Client: A phenylalanine is the only aromatic residue at this site on a MarR family DNA-binding transcriptional regulator. How does my minibinder meet it?

Target: MPDEMALLVADVFEAAGLLRRSGEAIAATEGQTQARWQLLSVVSEESLTVAQAARRLGIARQGVQRVANDLVREDLAAFRPNPDHRGSPLLALTPHGHLVLDRITVRAADVHRELTADIPAEEIARARALLHRVIEQVHRHEADGRTPPG

Starting binder: SEDEDEEEDEKDLYRFLPQMGELFKEMLQAEWGEPPENFEKLLKDLERIIKKIKDPELKRLFKRVLKVFKELFEDYLEDEFDDDDDDRRRRRRR

This is the structural model for those sequences.
Amino acid sequence: MPDEMALLVADVFEAAGLLRRSGEAIAATEGQTQARWQLLSVVSEESLTVAQAARRLGIARQGVQRVANDLVREDLAAFRPNPDHRGSPLLALTPHGHLVLDRITVRAADVHRELTADIPAEEIARARALLHRVIEQVHRHEADGRTPPG
Amino acid sequence: SEDEDEEEDEKDLYRFLPQMGELFKEMLQAEWGEPPENFEKLLKDLERIIKKIKDPELKRLFKRVLKVFKELFEDYLEDEFDDDDDDRRRRRRR
Repeated sequence: MPDEMALLVADVFEAAGLLRRSGEAIAATEGQTQARWQLLSVVSEESLTVAQAARRLGIARQGVQRVANDLVREDLAAFRPNPDHRGSPLLALTPHGHLVLDRITVRAADVHRELTADIPAEEIARARALLHRVIEQVHRHEADGRTPPG
Repeated sequence: SEDEDEEEDEKDLYRFLPQMGELFKEMLQAEWGEPPENFEKLLKDLERIIKKIKDPELKRLFKRVLKVFKELFEDYLEDEFDDDDDDRRRRRRR
């Protein structure tokens, strides 16, 4: 009999891939990409250096710098002086960047509503609770593997 | 025997999942404009594992999962690298 946990992991990979393709289509309605949408979103919460944004996203700094430059070129973001570090400017959204992010967010909510129209909200909540438990177990397993014996 | 097939499928399942994780990481990098370094090797290795799966339902699941990522990579390679080599890529479109 197949390991149900391993089957769940395969399902998670498939869902993640499909949802990222869906995210590309959503961002494209505003002329953006999934990566640009993620950077807009992270920076909208607070101004960040490129290095800080890269750490938050788990992405190499060069990739984030490239996308940041694209956002600046389109006037969706701007670099501002960093009072803590003159050599590391802060990326912040412009008013136009906030507007574009808002429109993407509305579109995403609409698409997610359509995707789950026949799925009760309680089932979504149960799936989230299960995934949170799995995440906790993975964290504990990683911590146990790092702890020196005895 | 069926027990041996199930054990081998389970071992291959545990080989498949870490390599899917690496493919996912490469997909994330491609989204941010980094050229994929190991995509073709990962794809070949994953397809080899799928070939060995005996349980037809498990084989079908893994094929379906891998197909999603193959299509994503085709999209990202077409979109992410067009800016630098635009005339060649447009001439190659189907």

Consultant: Binder Met20, Phe24 and Phe69, from helices 1 and 3, surround that residue, target Phe13. Binder Trp32 occupies a separate target pocket lined by Ala35, Gln38, Leu39, Leu57, Ile59, Gly63, Val64 and Val67. All structures and outcomes here are computed predictions, untested by experiment.

Client: What does the mutant E10Q/D79R do?

Consultant: It ranks better than the start and becomes the reference, the design that further edits build on. Binder Gln10 rests against target Pro2, whereas glutamate grazed Asp3. Binder Arg79 adds a salt bridge to target Glu24 and touches Thr33. Removing negative charge near either target acid could help.

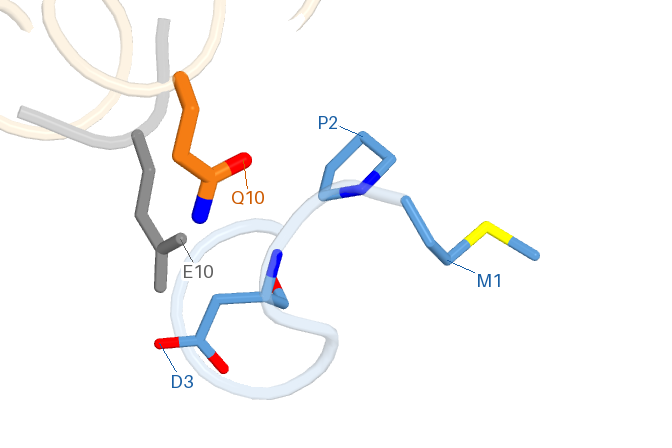
E10Q beside target Pro2 and Asp3, with the old side chain gray, the new orange and target residues blue. These views use one predicted model apiece and draw its polar contacts as dashes; some don't hold up in repeat predictions, and the text doesn't count them.

Client: And F24W/E34R/F69M/R79V?

Consultant: That ranks far worse than the reference. Binder Trp24 still meets target Phe13, but Met69 loses the old ring's contacts with target Phe13 and Gly17. Salt bridges to target Arg66 and Glu24 also disappear, so both packing and charge may contribute.

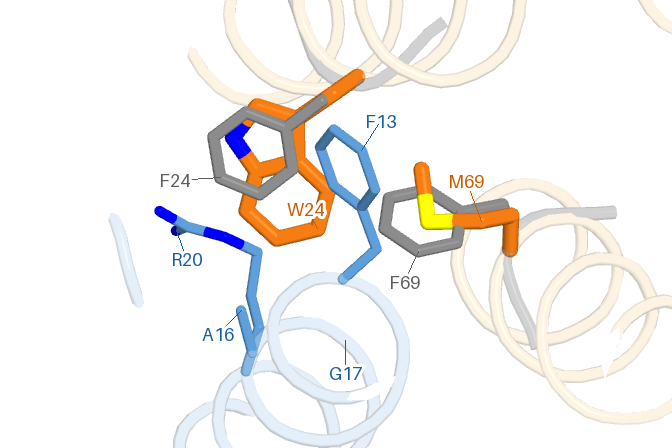
F24W/F69M near target Phe13, Ala16 and Gly17.

Client: How about E6A/L13R/L17V/G33Q?

Consultant: It ranks worse. Binder Arg13 gives up leucine's hold on target Ala6 and Leu7, and the shorter Val17 reaches only target Val9. Binder Gln33 trades a backbone hydrogen bond with target Arg66 for a bond to Asp70. Thinner nonpolar coverage is a plausible cost.

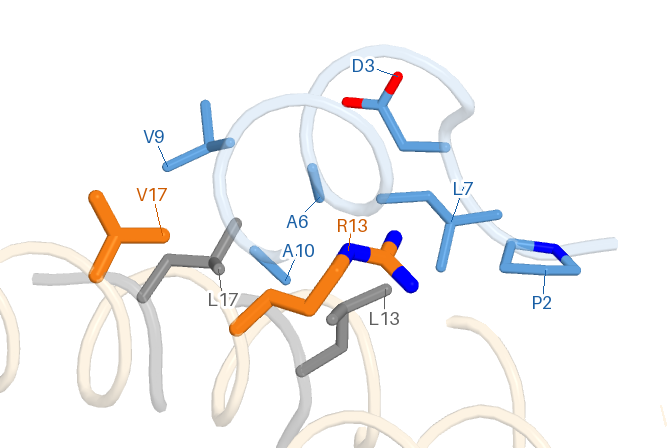
L13R/L17V near target Ala6, Leu7 and Val9.

Client: What happens with Q10L/L13K/L28R/L72V?

Consultant: The mutant ranks far worse. Binder Lys13 abandons target Ala6 and Leu7, while Val72 falls short of target Gly17. Binder Arg28 hydrogen-bonds to the target's Leu57 backbone but sits near its Arg20, where the positive charges may repel.

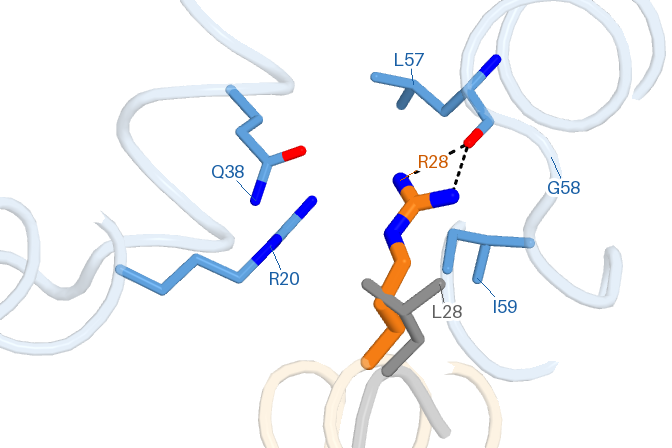
L28R near target Arg20, Leu57 and Ile59.

Client: And Q10V/F69A?

Consultant: This pair ranks worse. Binder Val10 loses target Pro2, and Ala69 cannot span the gap to target Phe13 and Gly17. Binder Tyr76 also loses its hydrogen bond to target Glu24, so the cost may extend beyond the edited positions.

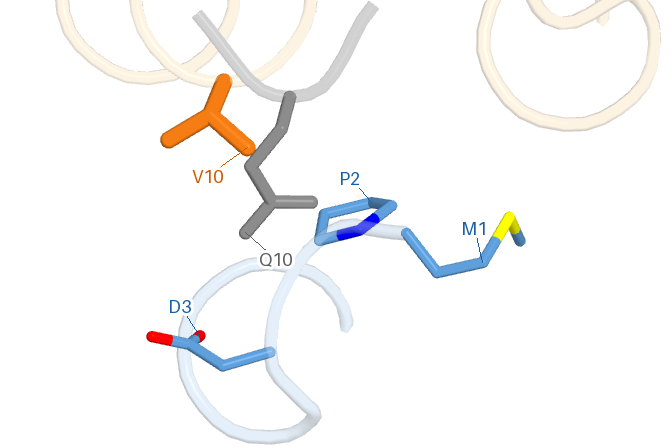
Q10V beside target Met1, Pro2 and Asp3.

Client: Where does L17M/M20K/L72W/Y76H land?

Consultant: It ranks far worse. Binder Met17 retains only target Ala6, and His76 loses tyrosine's bond to target Glu24. Binder Lys20 and Trp72 add contacts with target Val9 and Arg20 respectively, but lysine's charge probably suits the nonpolar patch poorly.

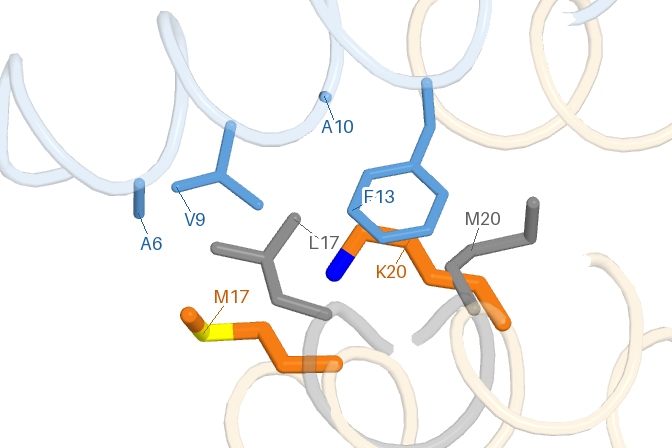
L17M/M20K near target Ala6, Val9 and Phe13.

Client: What about L17N/F62L/D75F/D87R?

Consultant: It ranks better, and all four edits join the reference. Binder Asn17 keeps target Val9 and exchanges leucine's other packing for a hydrogen bond to the target's Ala6 backbone. Binder Phe75 lies against target Glu24, whereas aspartate only brushed Arg21. Either could explain the gain. Binder Leu62 merely grazes target Ala10, and Arg87 approaches the like-charged target Arg66, so their value is unclear.

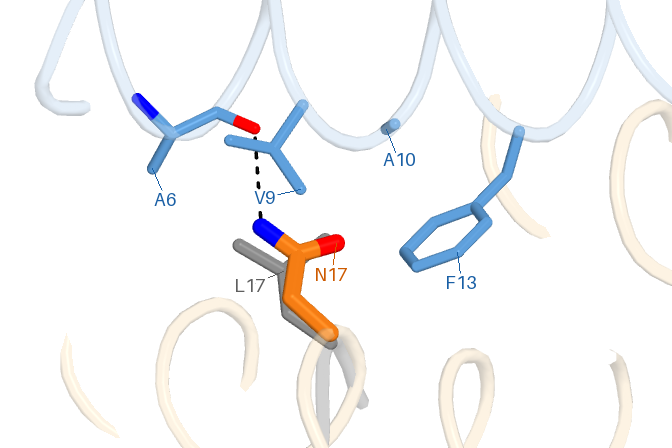
L17N near target Ala6, Val9 and Ala10.

Client: How does N17V/W32I compare?

Consultant: Against the new reference, it ranks far worse. Binder Val17 has no amide to bond with target Ala6. Within the target pocket, binder Ile32 touches only Ile59 and Gly63, probably leaving much of tryptophan's space empty.

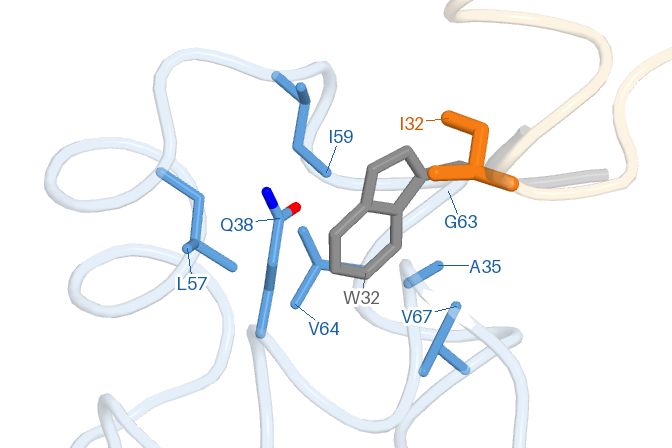
W32I among target Ala35, Ile59, Gly63 and Val67.

Client: And L13F/N17W/E31I/R64K?

Consultant: This mutant ranks far worse. Binder Ile31 forfeits the salt bridge to target Arg20, and Trp17 gains packing but loses the backbone bond. Binder Phe13 swaps target Leu7 for Pro2, while binder Lys64 preserves the bridge to target Glu14. Added bulk seems a poor substitute for the polar contacts.

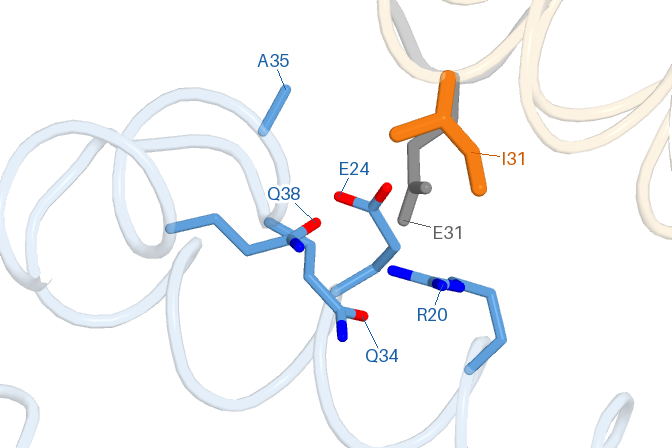
E31I near target Arg20, Glu24 and Ala35.

Client: What comes of W32F/E34I?

Consultant: It ranks far worse, with no reliable placement on the target. In the reference, binder Trp32 fills the pocket and Glu34 bonds to the backbone of target Gly63. Phenylalanine is smaller than tryptophan, and isoleucine's side chain cannot hydrogen-bond, so both contacts may suffer.

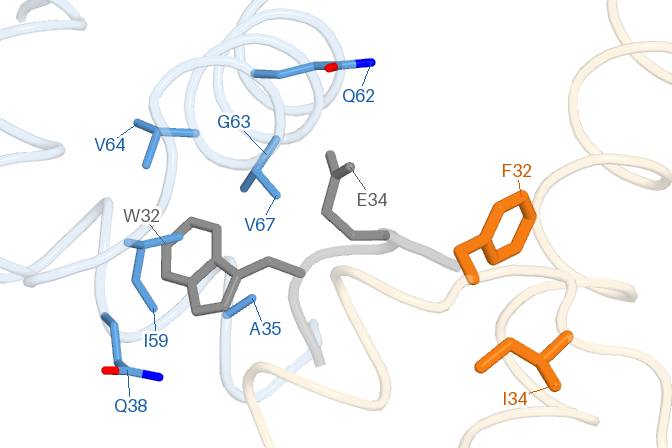
W32F/E34I laid onto the reference pose, near target Ile59, Gly63 and Val67.

Client: And W32F/L72N?

Consultant: Again it ranks far worse, and its position is uncertain. Besides shrinking the pocket residue, it makes binder position 72 polar, which may spoil the packing leucine had with target Gly17 and Arg21.

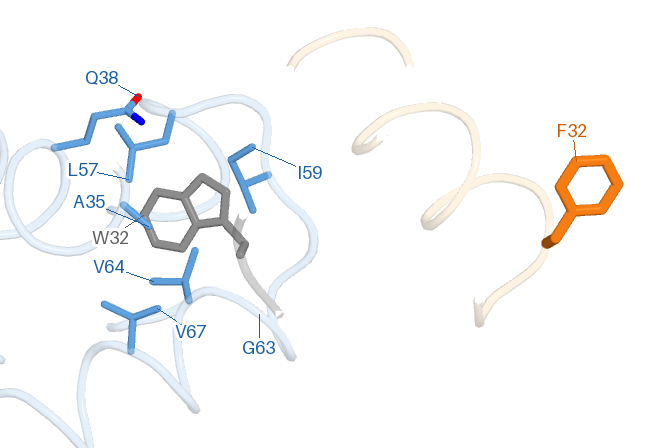
W32F laid onto the reference pose, near target Gln38, Leu57 and Val64.

Client: What about Q10N/Y14L/W32F/E34I?

Consultant: That ranks far worse and gives no trustworthy complex. On top of the two edits around the pocket, it removes binder Tyr14, which hydrogen-bonds to target Asp3. Binder Gln10 has only glancing contacts to lose.

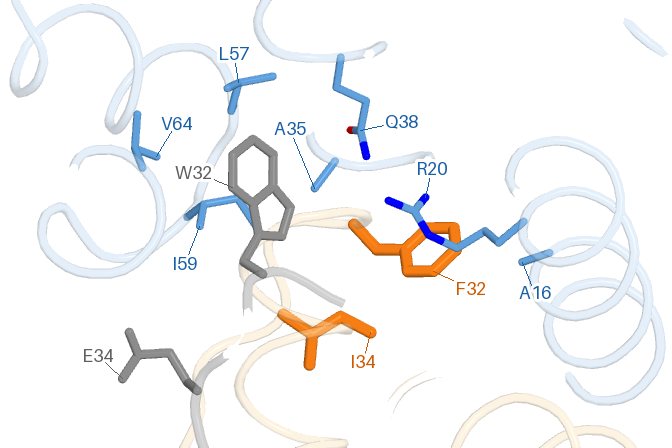
W32F/E34I overlaid on the reference pose, near target Ala35, Gln38 and Ile59.

Client: How does F24M/W32F fare?

Consultant: The pair ranks far worse, and its new contacts cannot be read reliably. Binder Phe24 ordinarily covers target Phe13 and Ala16, so these edits may disturb both hydrophobic patches at once.

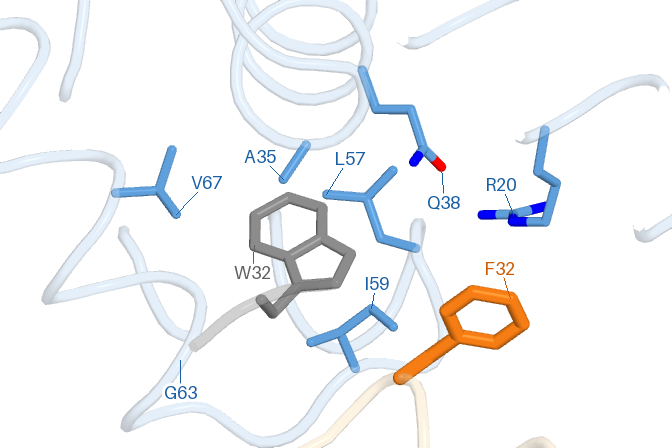
W32F overlaid on the reference pose, near target Arg20, Ala35 and Ile59.

Client: And Q10E/Y14P/E31K/L61F?

Consultant: It ranks far worse, without a dependable pose. Binder Lys31 puts a positive charge where glutamate paired with target Arg20, and Glu10 restores an acid near target Asp3. Binder Pro14 removes tyrosine's hydrogen bond and may distort helix 1. Binder Leu61 made only faint contacts, which explain little.

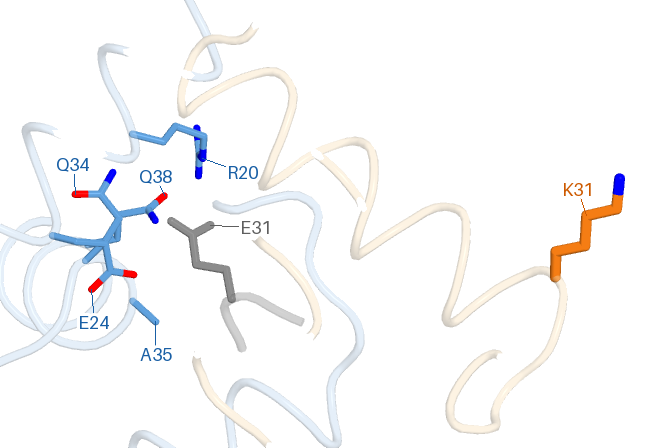
E31K laid onto the reference pose, near target Arg20, Glu24 and Gln34.

Client: What does G21N/F24E/E71Y/D83Y do?

Consultant: This set ranks far worse, leaving the arrangement unresolved. Binder Glu24 would bring charge against target Phe13, and Tyr71 cannot keep glutamate's salt bridge to target Arg21. Binder Gly21 and Asp83 had little or no contact.

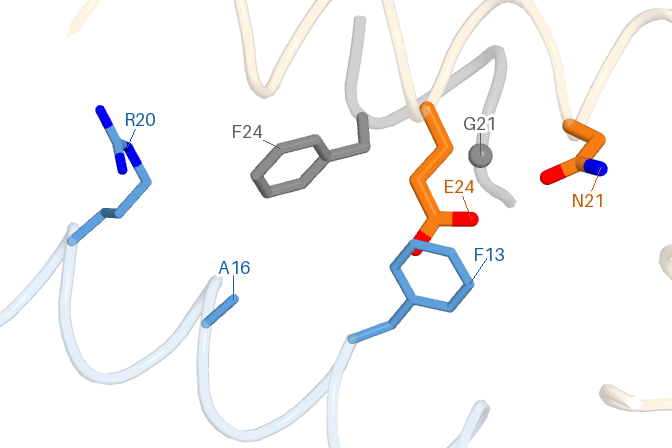
G21N/F24E overlaid on the reference pose, near target Phe13, Ala16 and Arg20.

Client: And W32L/D84E?

Consultant: It ranks far worse and cannot be placed with confidence. Binder Asp84 has no stable target contact and its edit keeps the charge, so the likelier cause is leucine underfilling the pocket.

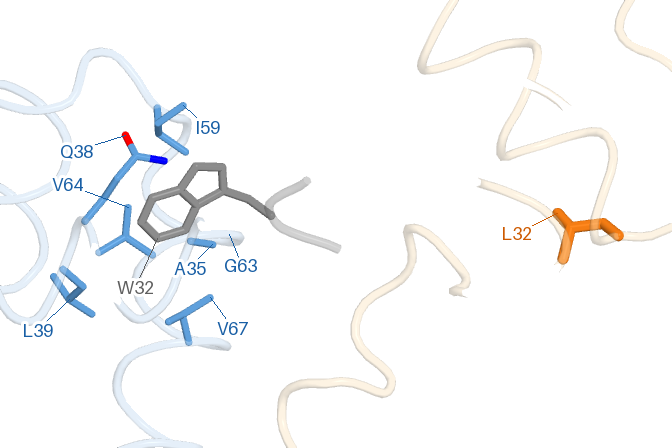
W32L laid onto the reference pose, near target Leu39, Ile59 and Val67.

Client: Which design is best overall?

Consultant: The one carrying E10Q/L17N/F62L/D75F/D79R/D87R. It ranks far better than the start, with a confidently predicted interface.

Final binder: SEDEDEEEDQKDLYRFNPQMGELFKEMLQAEWGEPPENFEKLLKDLERIIKKIKDPELKRLLKRVLKVFKELFEFYLEREFDDDDDRRRRRRRR

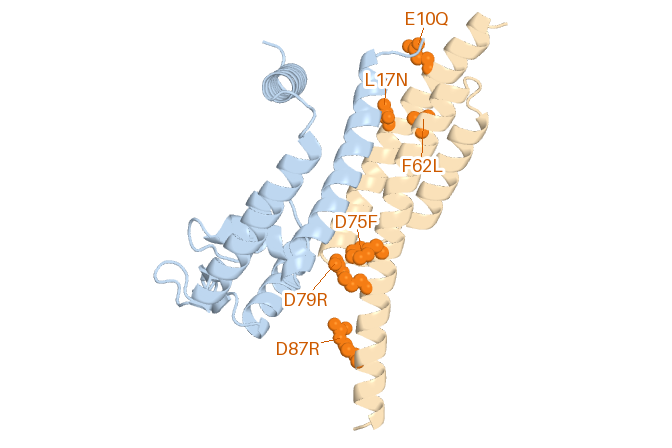
The final complex, with the target pale blue, the binder pale orange and side chains that differ from the start as orange spheres.

Client: So what does this target want from a binder?

Consultant: No edit appears alone, so individual roles are inferred. The predictions most consistently favor tryptophan at binder position 32: every mutant with phenylalanine, leucine or isoleucine there ranks far worse. They also favor nonpolar binder Met20, Phe24 and Phe69 around target Phe13, flanked by binder Leu13 and Leu72.

Around that core, they favor matched polar partners: binder Tyr14 for target Asp3, binder Asn17 for the target's Ala6 backbone, binder acids at 31 and 71 for target Arg20 and Arg21, and binder Tyr76 and Arg79 for target Glu24, with binder Phe75 alongside. They argue against shrinking binder residues 32 or 69, charging its positions 13, 20 or 24, and putting positive side chains near target Arg20.